The target is an Apea-like HEPN domain-containing protein from Mycobacteriales.

Target sequence: MTTVEVELINIAVAIEYWVGACKKDSGSRPQWTKVKNRGYAELLAMHVGSEFREFVGGDECKWARLFWDRYTALKHDPLVSYDSYEISTLMRSGRILLMCALLNRVAGSKEPTRWICQSTQFYGLGERIQDLMASKPKLFRR

Starting minibinder sequence: MKLTKKQRRKKRKAERVLVELNRLEDEVVVNLGNILKNKIDDDDDDDDLEKEFSDLKEALKKELKELMEEIKKEIEELDKKA

Predicted starting complex, target first:
């Protein structure tokens, strides 16, 4: 298992932990538990602000399903192999999601999501993930 | 001491969260610095912006430190069951 694959797993586990902690907070529980059949990454991506949705190509739920699919596959079969560019792109965008969530909590607003997702520093990553999401129509076909 | 399979998995997950939170702290410091640098180049009111970002960075470091200490305590409790 590569370093990038290990990082993606660690990020996914951290997302699960963060969402679980937010569900236990009194102010967050009804909103998080009433979104039926949504995964942890999906719930968090919907929560941090619309700028993350745009950052990942306009459909944060599609992004979250791809991210979690790769996490689940890597977790259950350490010999499974995916394109390292795809895994790196998902890993880095997942870390952006966590960064936004933590900074929003500390700032008491969603302004950090805007600062990060619209920063010229991440323009290249944003283009990479948007291209990846556009290249995966069959992942989301019925 | 003998941890159950479920307890070992819980400990491993806690350890993975600590690794990611530590990595995130390092990256936030770098990323906020770069974002601030770009904004100063575009704005004449850089003293107020520097203070806002510095306050945010310190608040994040404190929050992450507290969170990581909680997770370390959970790991210690599992280790004490040995």
């Amino acid at each position: 298992m590569t370093t990038v694959e290990v990082e993606l797993i660690n990020i996914a586990v951290a997302i699960e932990y963060w969402v679980g902690a937010c569900k236990k907070d009194s102010g967050s529980r009804p909103q998080w538990t009433k979104v039926k059949n949504r995964g942890y990454a999906e719930l968090l991506a919907m929560h941090v602000g619309s700028e993350f949705r745009e950052f990942v190509g306009g459909d944060e739920c599609k992004w979250a399903r791809l991210f979690w699919d790769r996490y689940t596959a890597l977790k259950h079969d350490p010999l499974v192999s995916y394109d390292s560019y795809e895994i790196s792109t998902l890993m880095r965008s997942g870390r952006i999601l966590l960064m936004c969530a933590l900074l929003n909590r500390v700032a008491g607003s969603k302004e950090p999501t805007r600062w990060i997702c619209q920063s010229t520093q991440f323009y290249g990553l944003g283009e990479r993930i948007q291209d990846l999401m556009a290249s995966k129509p069959k992942l989301f076909r019925r | 001491m003998k941890l159950t399979k479920k307890q070992r998995r819980k400990k491993r997950k806690a350890e993975r969260v600590l690794v990611e939170l530590n990595r995130l702290e390092d990256e936030v410091v770098v990323n906020l610095g770069n974002i601030l640098k770009n904004k100063i180049d575009d704005d004449d009111d850089d003293d107020d912006l520097e203070k806002e970002f510095s306050d945010l960075k310190e608040a994040l470091k404190k929050e992450l430190k507290e969170l990581m200490e909680e997770i370390k305590k959970e790991i210690e409790e599992l280790d004490k069951k040995a």

Every structure and effect described here comes from a computer prediction of the interface, and none has been measured.

The first step makes two mutations in the binder's first helix, L32R and I35E, and the modelled interaction gets much weaker. L32 originally rests against the target's L103, and I35 against its W115, I116 and S119. The mutant cannot be placed reliably on the target, so its contacts are unknown. Putting charges against a largely nonpolar surface is a likely cause, though either mutation could be responsible. Both are dropped.

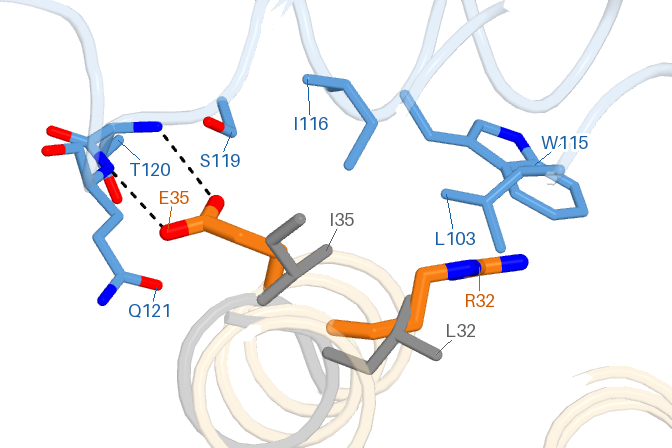
L32R and I35E near the target's L103, W115, I116 and S119, with old side chains in gray, new ones in orange and target residues in blue. Only one of the repeated predictions is pictured each time, with dashes for its possible hydrogen bonds; the text counts only contacts that most of the models share.

Next, V28I in the same helix comes out ahead in the prediction and is kept. Valine and isoleucine both touch the target's M99 and L103, so the extra carbon probably fills this hydrophobic patch more snugly. The gain comes even though the binder's N34 loses contact with target Q121.

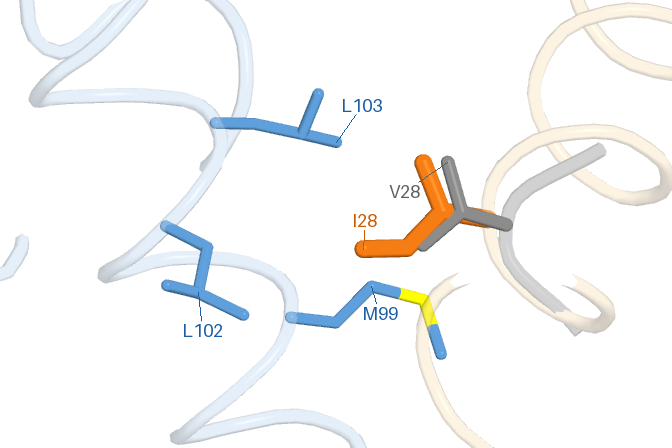
V28I beside the target's M99, L102 and L103.

Combining I35Y with I71P, in the second helix, is expected to enhance affinity. Y35 keeps contact with the target's I116 and trades W115 and S119 for M99 and F122. P71 sits against target Y17 as isoleucine did, while the backbone of binder L67 gains a hydrogen bond to that tyrosine. Proline cannot donate the usual helical hydrogen bond, which may free the carbonyl four residues earlier for this new partner. Binder E27 loses its salt bridge to target R95, but the pair is carried forward.

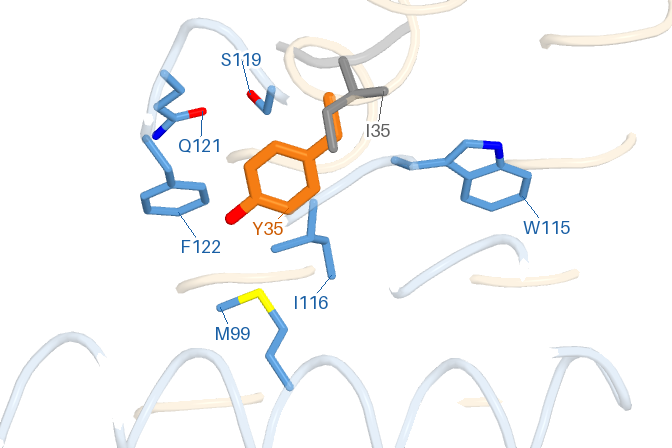
I35Y among the target's M99, W115, I116 and F122.

With N38V and P71V, the design falls behind in the prediction, and neither is kept. Position 38, in the first helix, gives up its hydrogen bond to target T120. V71 still meets target Y17, but contacts shift elsewhere, including the loss of the hydrogen bond from binder N31 to target Q121.

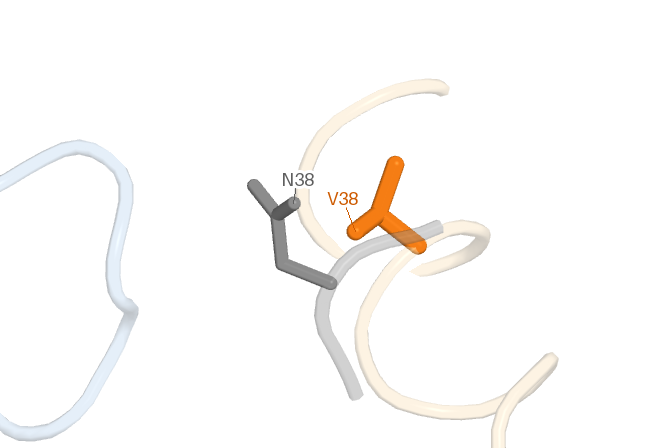
N38V, with the old binder laid onto the new pose and no target residue close enough to draw.

N38V alone leaves the predicted affinity about the same and is not adopted. Valine replaces the hydrogen bond to target T120 with packing against W115, Q118 and S119, apparently an even trade. This points to the removal of proline as the cost in the previous step.

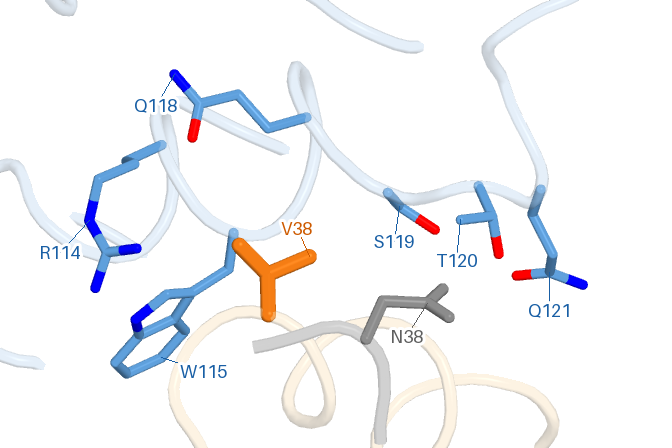
N38V near the target's W115, Q118, S119 and T120.

The pair R23K and F53M is expected to reduce affinity sharply and is discarded. In the first helix, K23 forms a salt bridge with target E7 and stays near the positive R95, though it no longer packs against it. In the second helix, F53 lies against target W115, whereas methionine finds no lasting partner. Losing that contact between aromatic rings is a plausible explanation, but the step does not separate the two mutations.

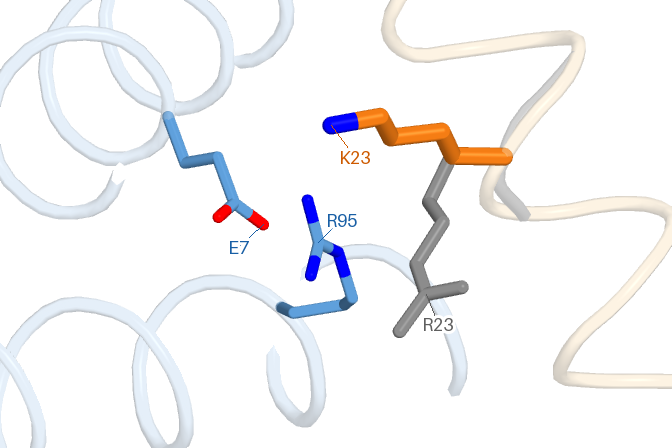
R23K beside the target's E7 and R95.

N38Q makes no real difference to the modelled interaction, so asparagine stays. The longer amide only grazes target T120, again suggesting that the hydrogen bond there matters little.

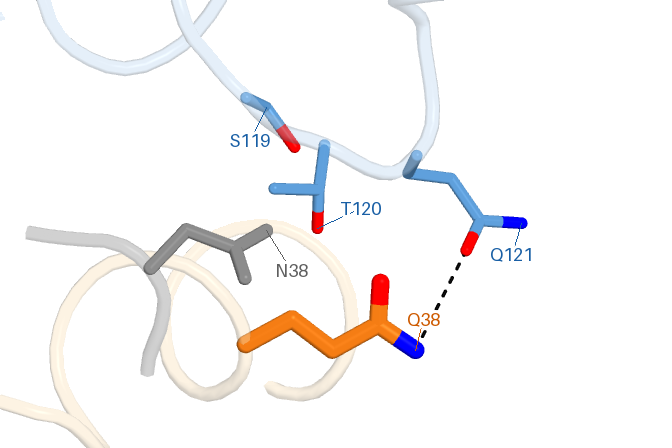
N38Q near the target's S119, T120 and Q121.

The modelled interaction gets stronger with L24Q and I40R, both in the first helix, making this the best design so far. L24 lies against the target's L98 and M99. Glutamine keeps those contacts, adds L102 and forms hydrogen bonds to the target backbone at R95 and M99. A polar side chain can suit a greasy site when its tip finds partners like these. Position 40 has no stable target contact before or after, so Q24 is the likelier contributor, although it is not tested alone.

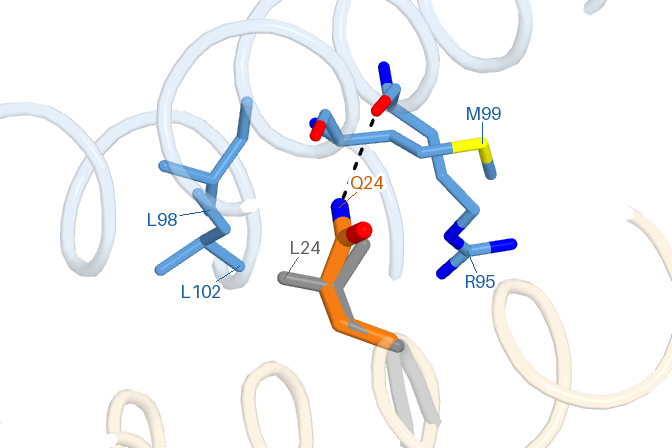
L24Q among the target's R95, L98, M99 and L102.

Q24W with A59V comes out far behind in the prediction, and both are rejected. Tryptophan touches the target's R95, L98, M99 and L102 but lacks glutamine's hydrogen bonds to the backbone. In the second helix, V59 presses on target V106, which alanine only brushed, and binder L56 loses contact with target A107. The missing bonds, or added bulk at either site, could explain the drop.

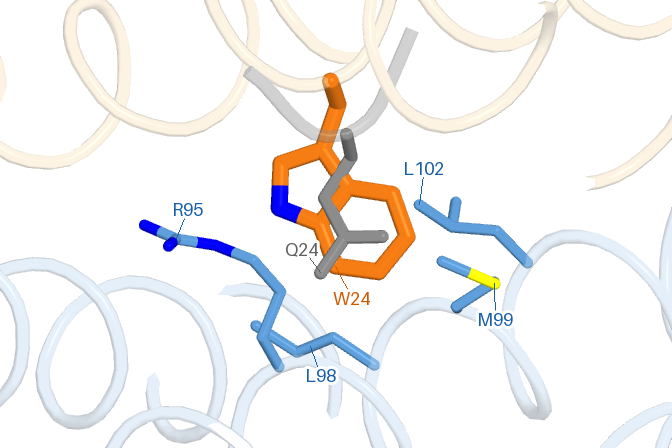
Q24W among the target's R95, L98, M99 and L102.

Y35I and D55K together are expected to enhance affinity, and both are kept. By now Y35 packs against target W115 and hydrogen bonds to it; the restored isoleucine retains only the packing. Nearby, binder N34 regains contact with target Q121, and binder N38 bonds to target T120. Position 55, in the second helix, makes no lasting contact with either charge. The smaller residue at 35 may help its neighbors settle, or the charge reversal may act indirectly. Either way, tyrosine is not clearly the source of the earlier gain.

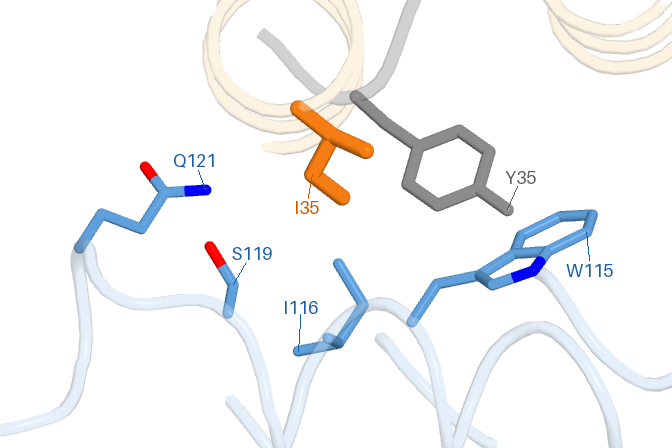
Y35I near the target's W115, I116, S119 and Q121.

R23K with D26E comes out level in the prediction and is set aside. This time lysine lacks the salt bridge that arginine makes to target E7, while position 26 stays off the interface. Since K23 is tolerated here, F53M looks more likely to have caused the earlier large loss.

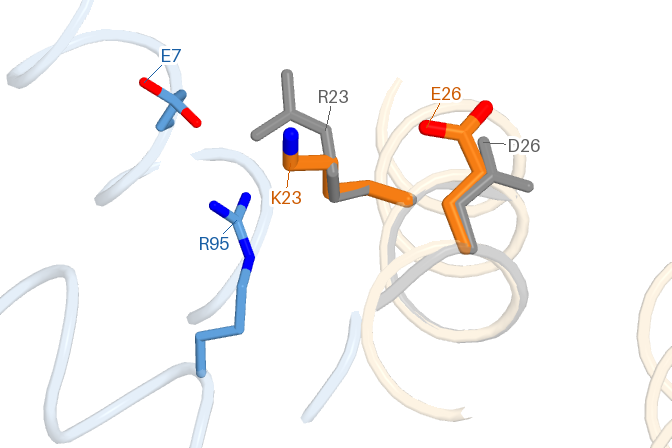
R23K and D26E with the target's E7 and R95.

Shortening two side chains with I28V and L67V leaves the expected affinity essentially unchanged, and neither is retained. V28 still meets the target's M99 and L103. V67 keeps the contacts with target Y17 and W18, including the backbone hydrogen bond. The contacts do not clearly explain why undoing V28I costs nothing here, though new packing elsewhere may compensate.

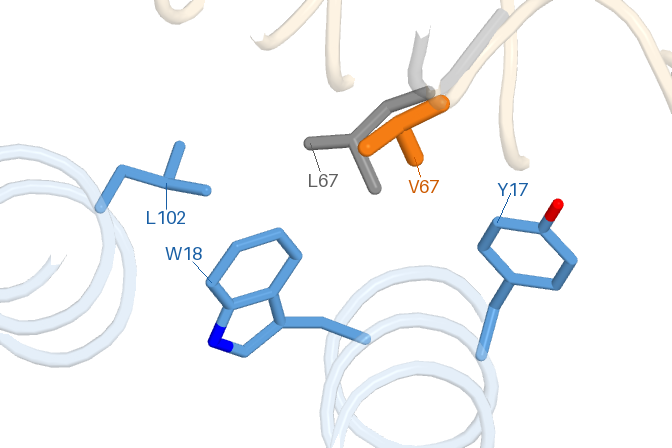
L67V near the target's Y17, W18 and L102.

The prediction holds steady with K39P and D48E, so the best design so far stands. The sites lie in the first and second helices respectively, and neither engages the target consistently before or after.

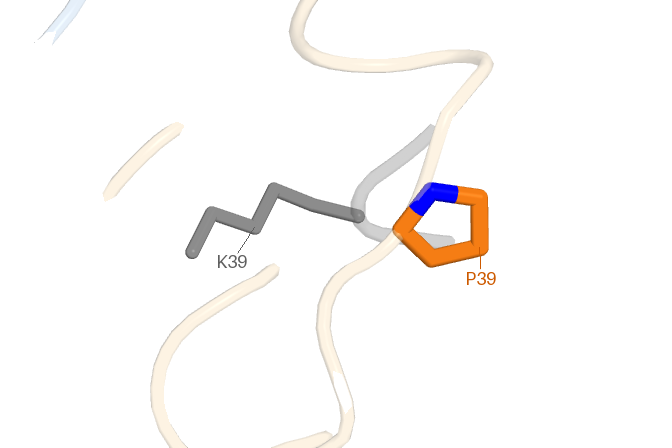
K39P, with no target residue close enough to draw.

Q24L and N38G weaken the modelled interaction and are dropped. Leucine packs against the target's R95, L98 and M99, but loses L102 and cannot make glutamine's hydrogen bonds. Glycine loses the bond to target T120. The tolerance of other mutations at 38 points toward Q24L, although glycine could also loosen the helix.

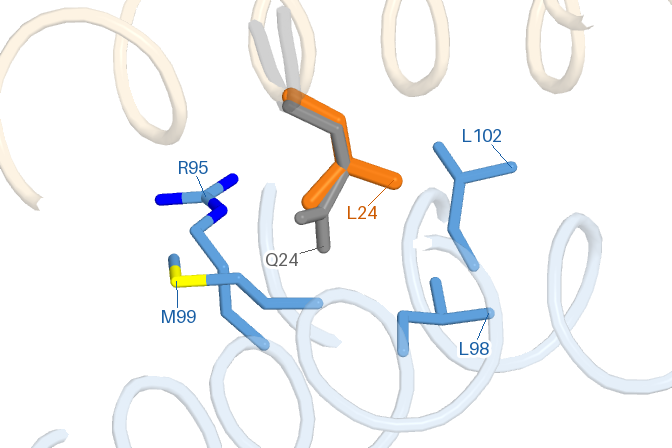
Q24L among the target's R95, L98, M99 and L102.

R23N has little effect on predicted affinity and is not kept. Asparagine gives up the salt bridge to target E7 but also removes a positive charge beside target R95, so lost attraction and relieved repulsion may cancel.

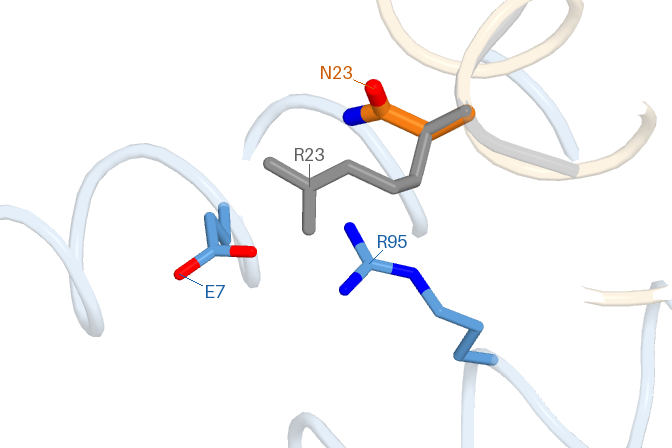
R23N beside the target's E7 and R95.

Tried again on the best design so far, N38V once more comes out even in the prediction and is left out. Valine only skims target T120, with no apparent penalty for the missing hydrogen bond.

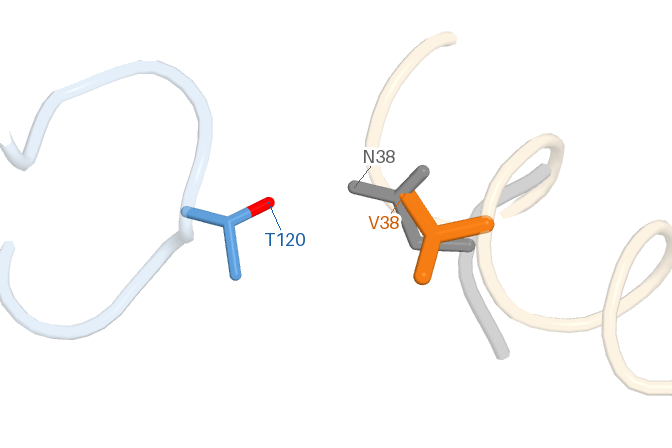
N38V beside the target's T120.

The best design overall carries L24Q, V28I, I40R, D55K and I71P. It comes out far ahead of the start in the prediction, with a confidently modelled interface.

Final minibinder sequence: MKLTKKQRRKKRKAERVLVELNRQEDEIVVNLGNILKNKRDDDDDDDDLEKEFSKLKEALKKELKELMEEPKKEIEELDKKA

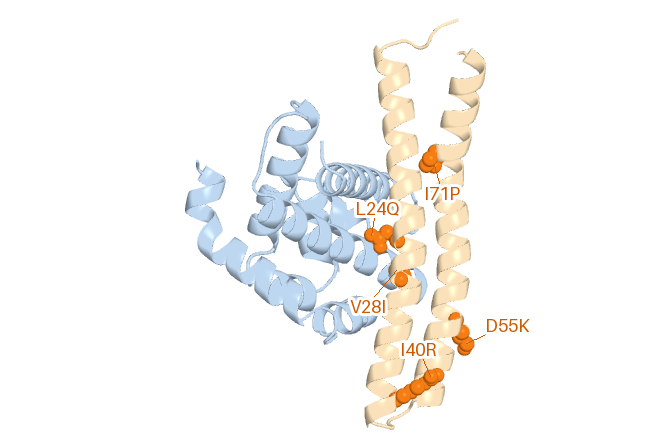
The whole final complex, with the target in pale blue, the binder in pale orange and side chains that differ from the start as orange spheres.

For this target, the predictions favor two helices covering a mostly hydrophobic surface. Binder I28 meets the target's M99 and L103, while binder L56, L60 and L64 cover its L102, V106 and A107. Target W115 appears to suit an aromatic residue at binder position 53 and an uncharged, bulky one at 35, such as isoleucine. At target Y17, proline is preferred over valine at binder position 71, alongside a backbone hydrogen bond from position 67.

Among polar residues, the favored designs have glutamine at binder position 24, reaching the target backbone at R95 and M99. Binder E20 and E63 form salt bridges with target R95 and R105, though neither is tested by mutation, and binder positions 23 and 38 tolerate some variety. The changes to avoid, each inferred from paired mutations, are charges at 32 and 35, methionine in place of the ring at 53, and leucine or tryptophan in place of Q24.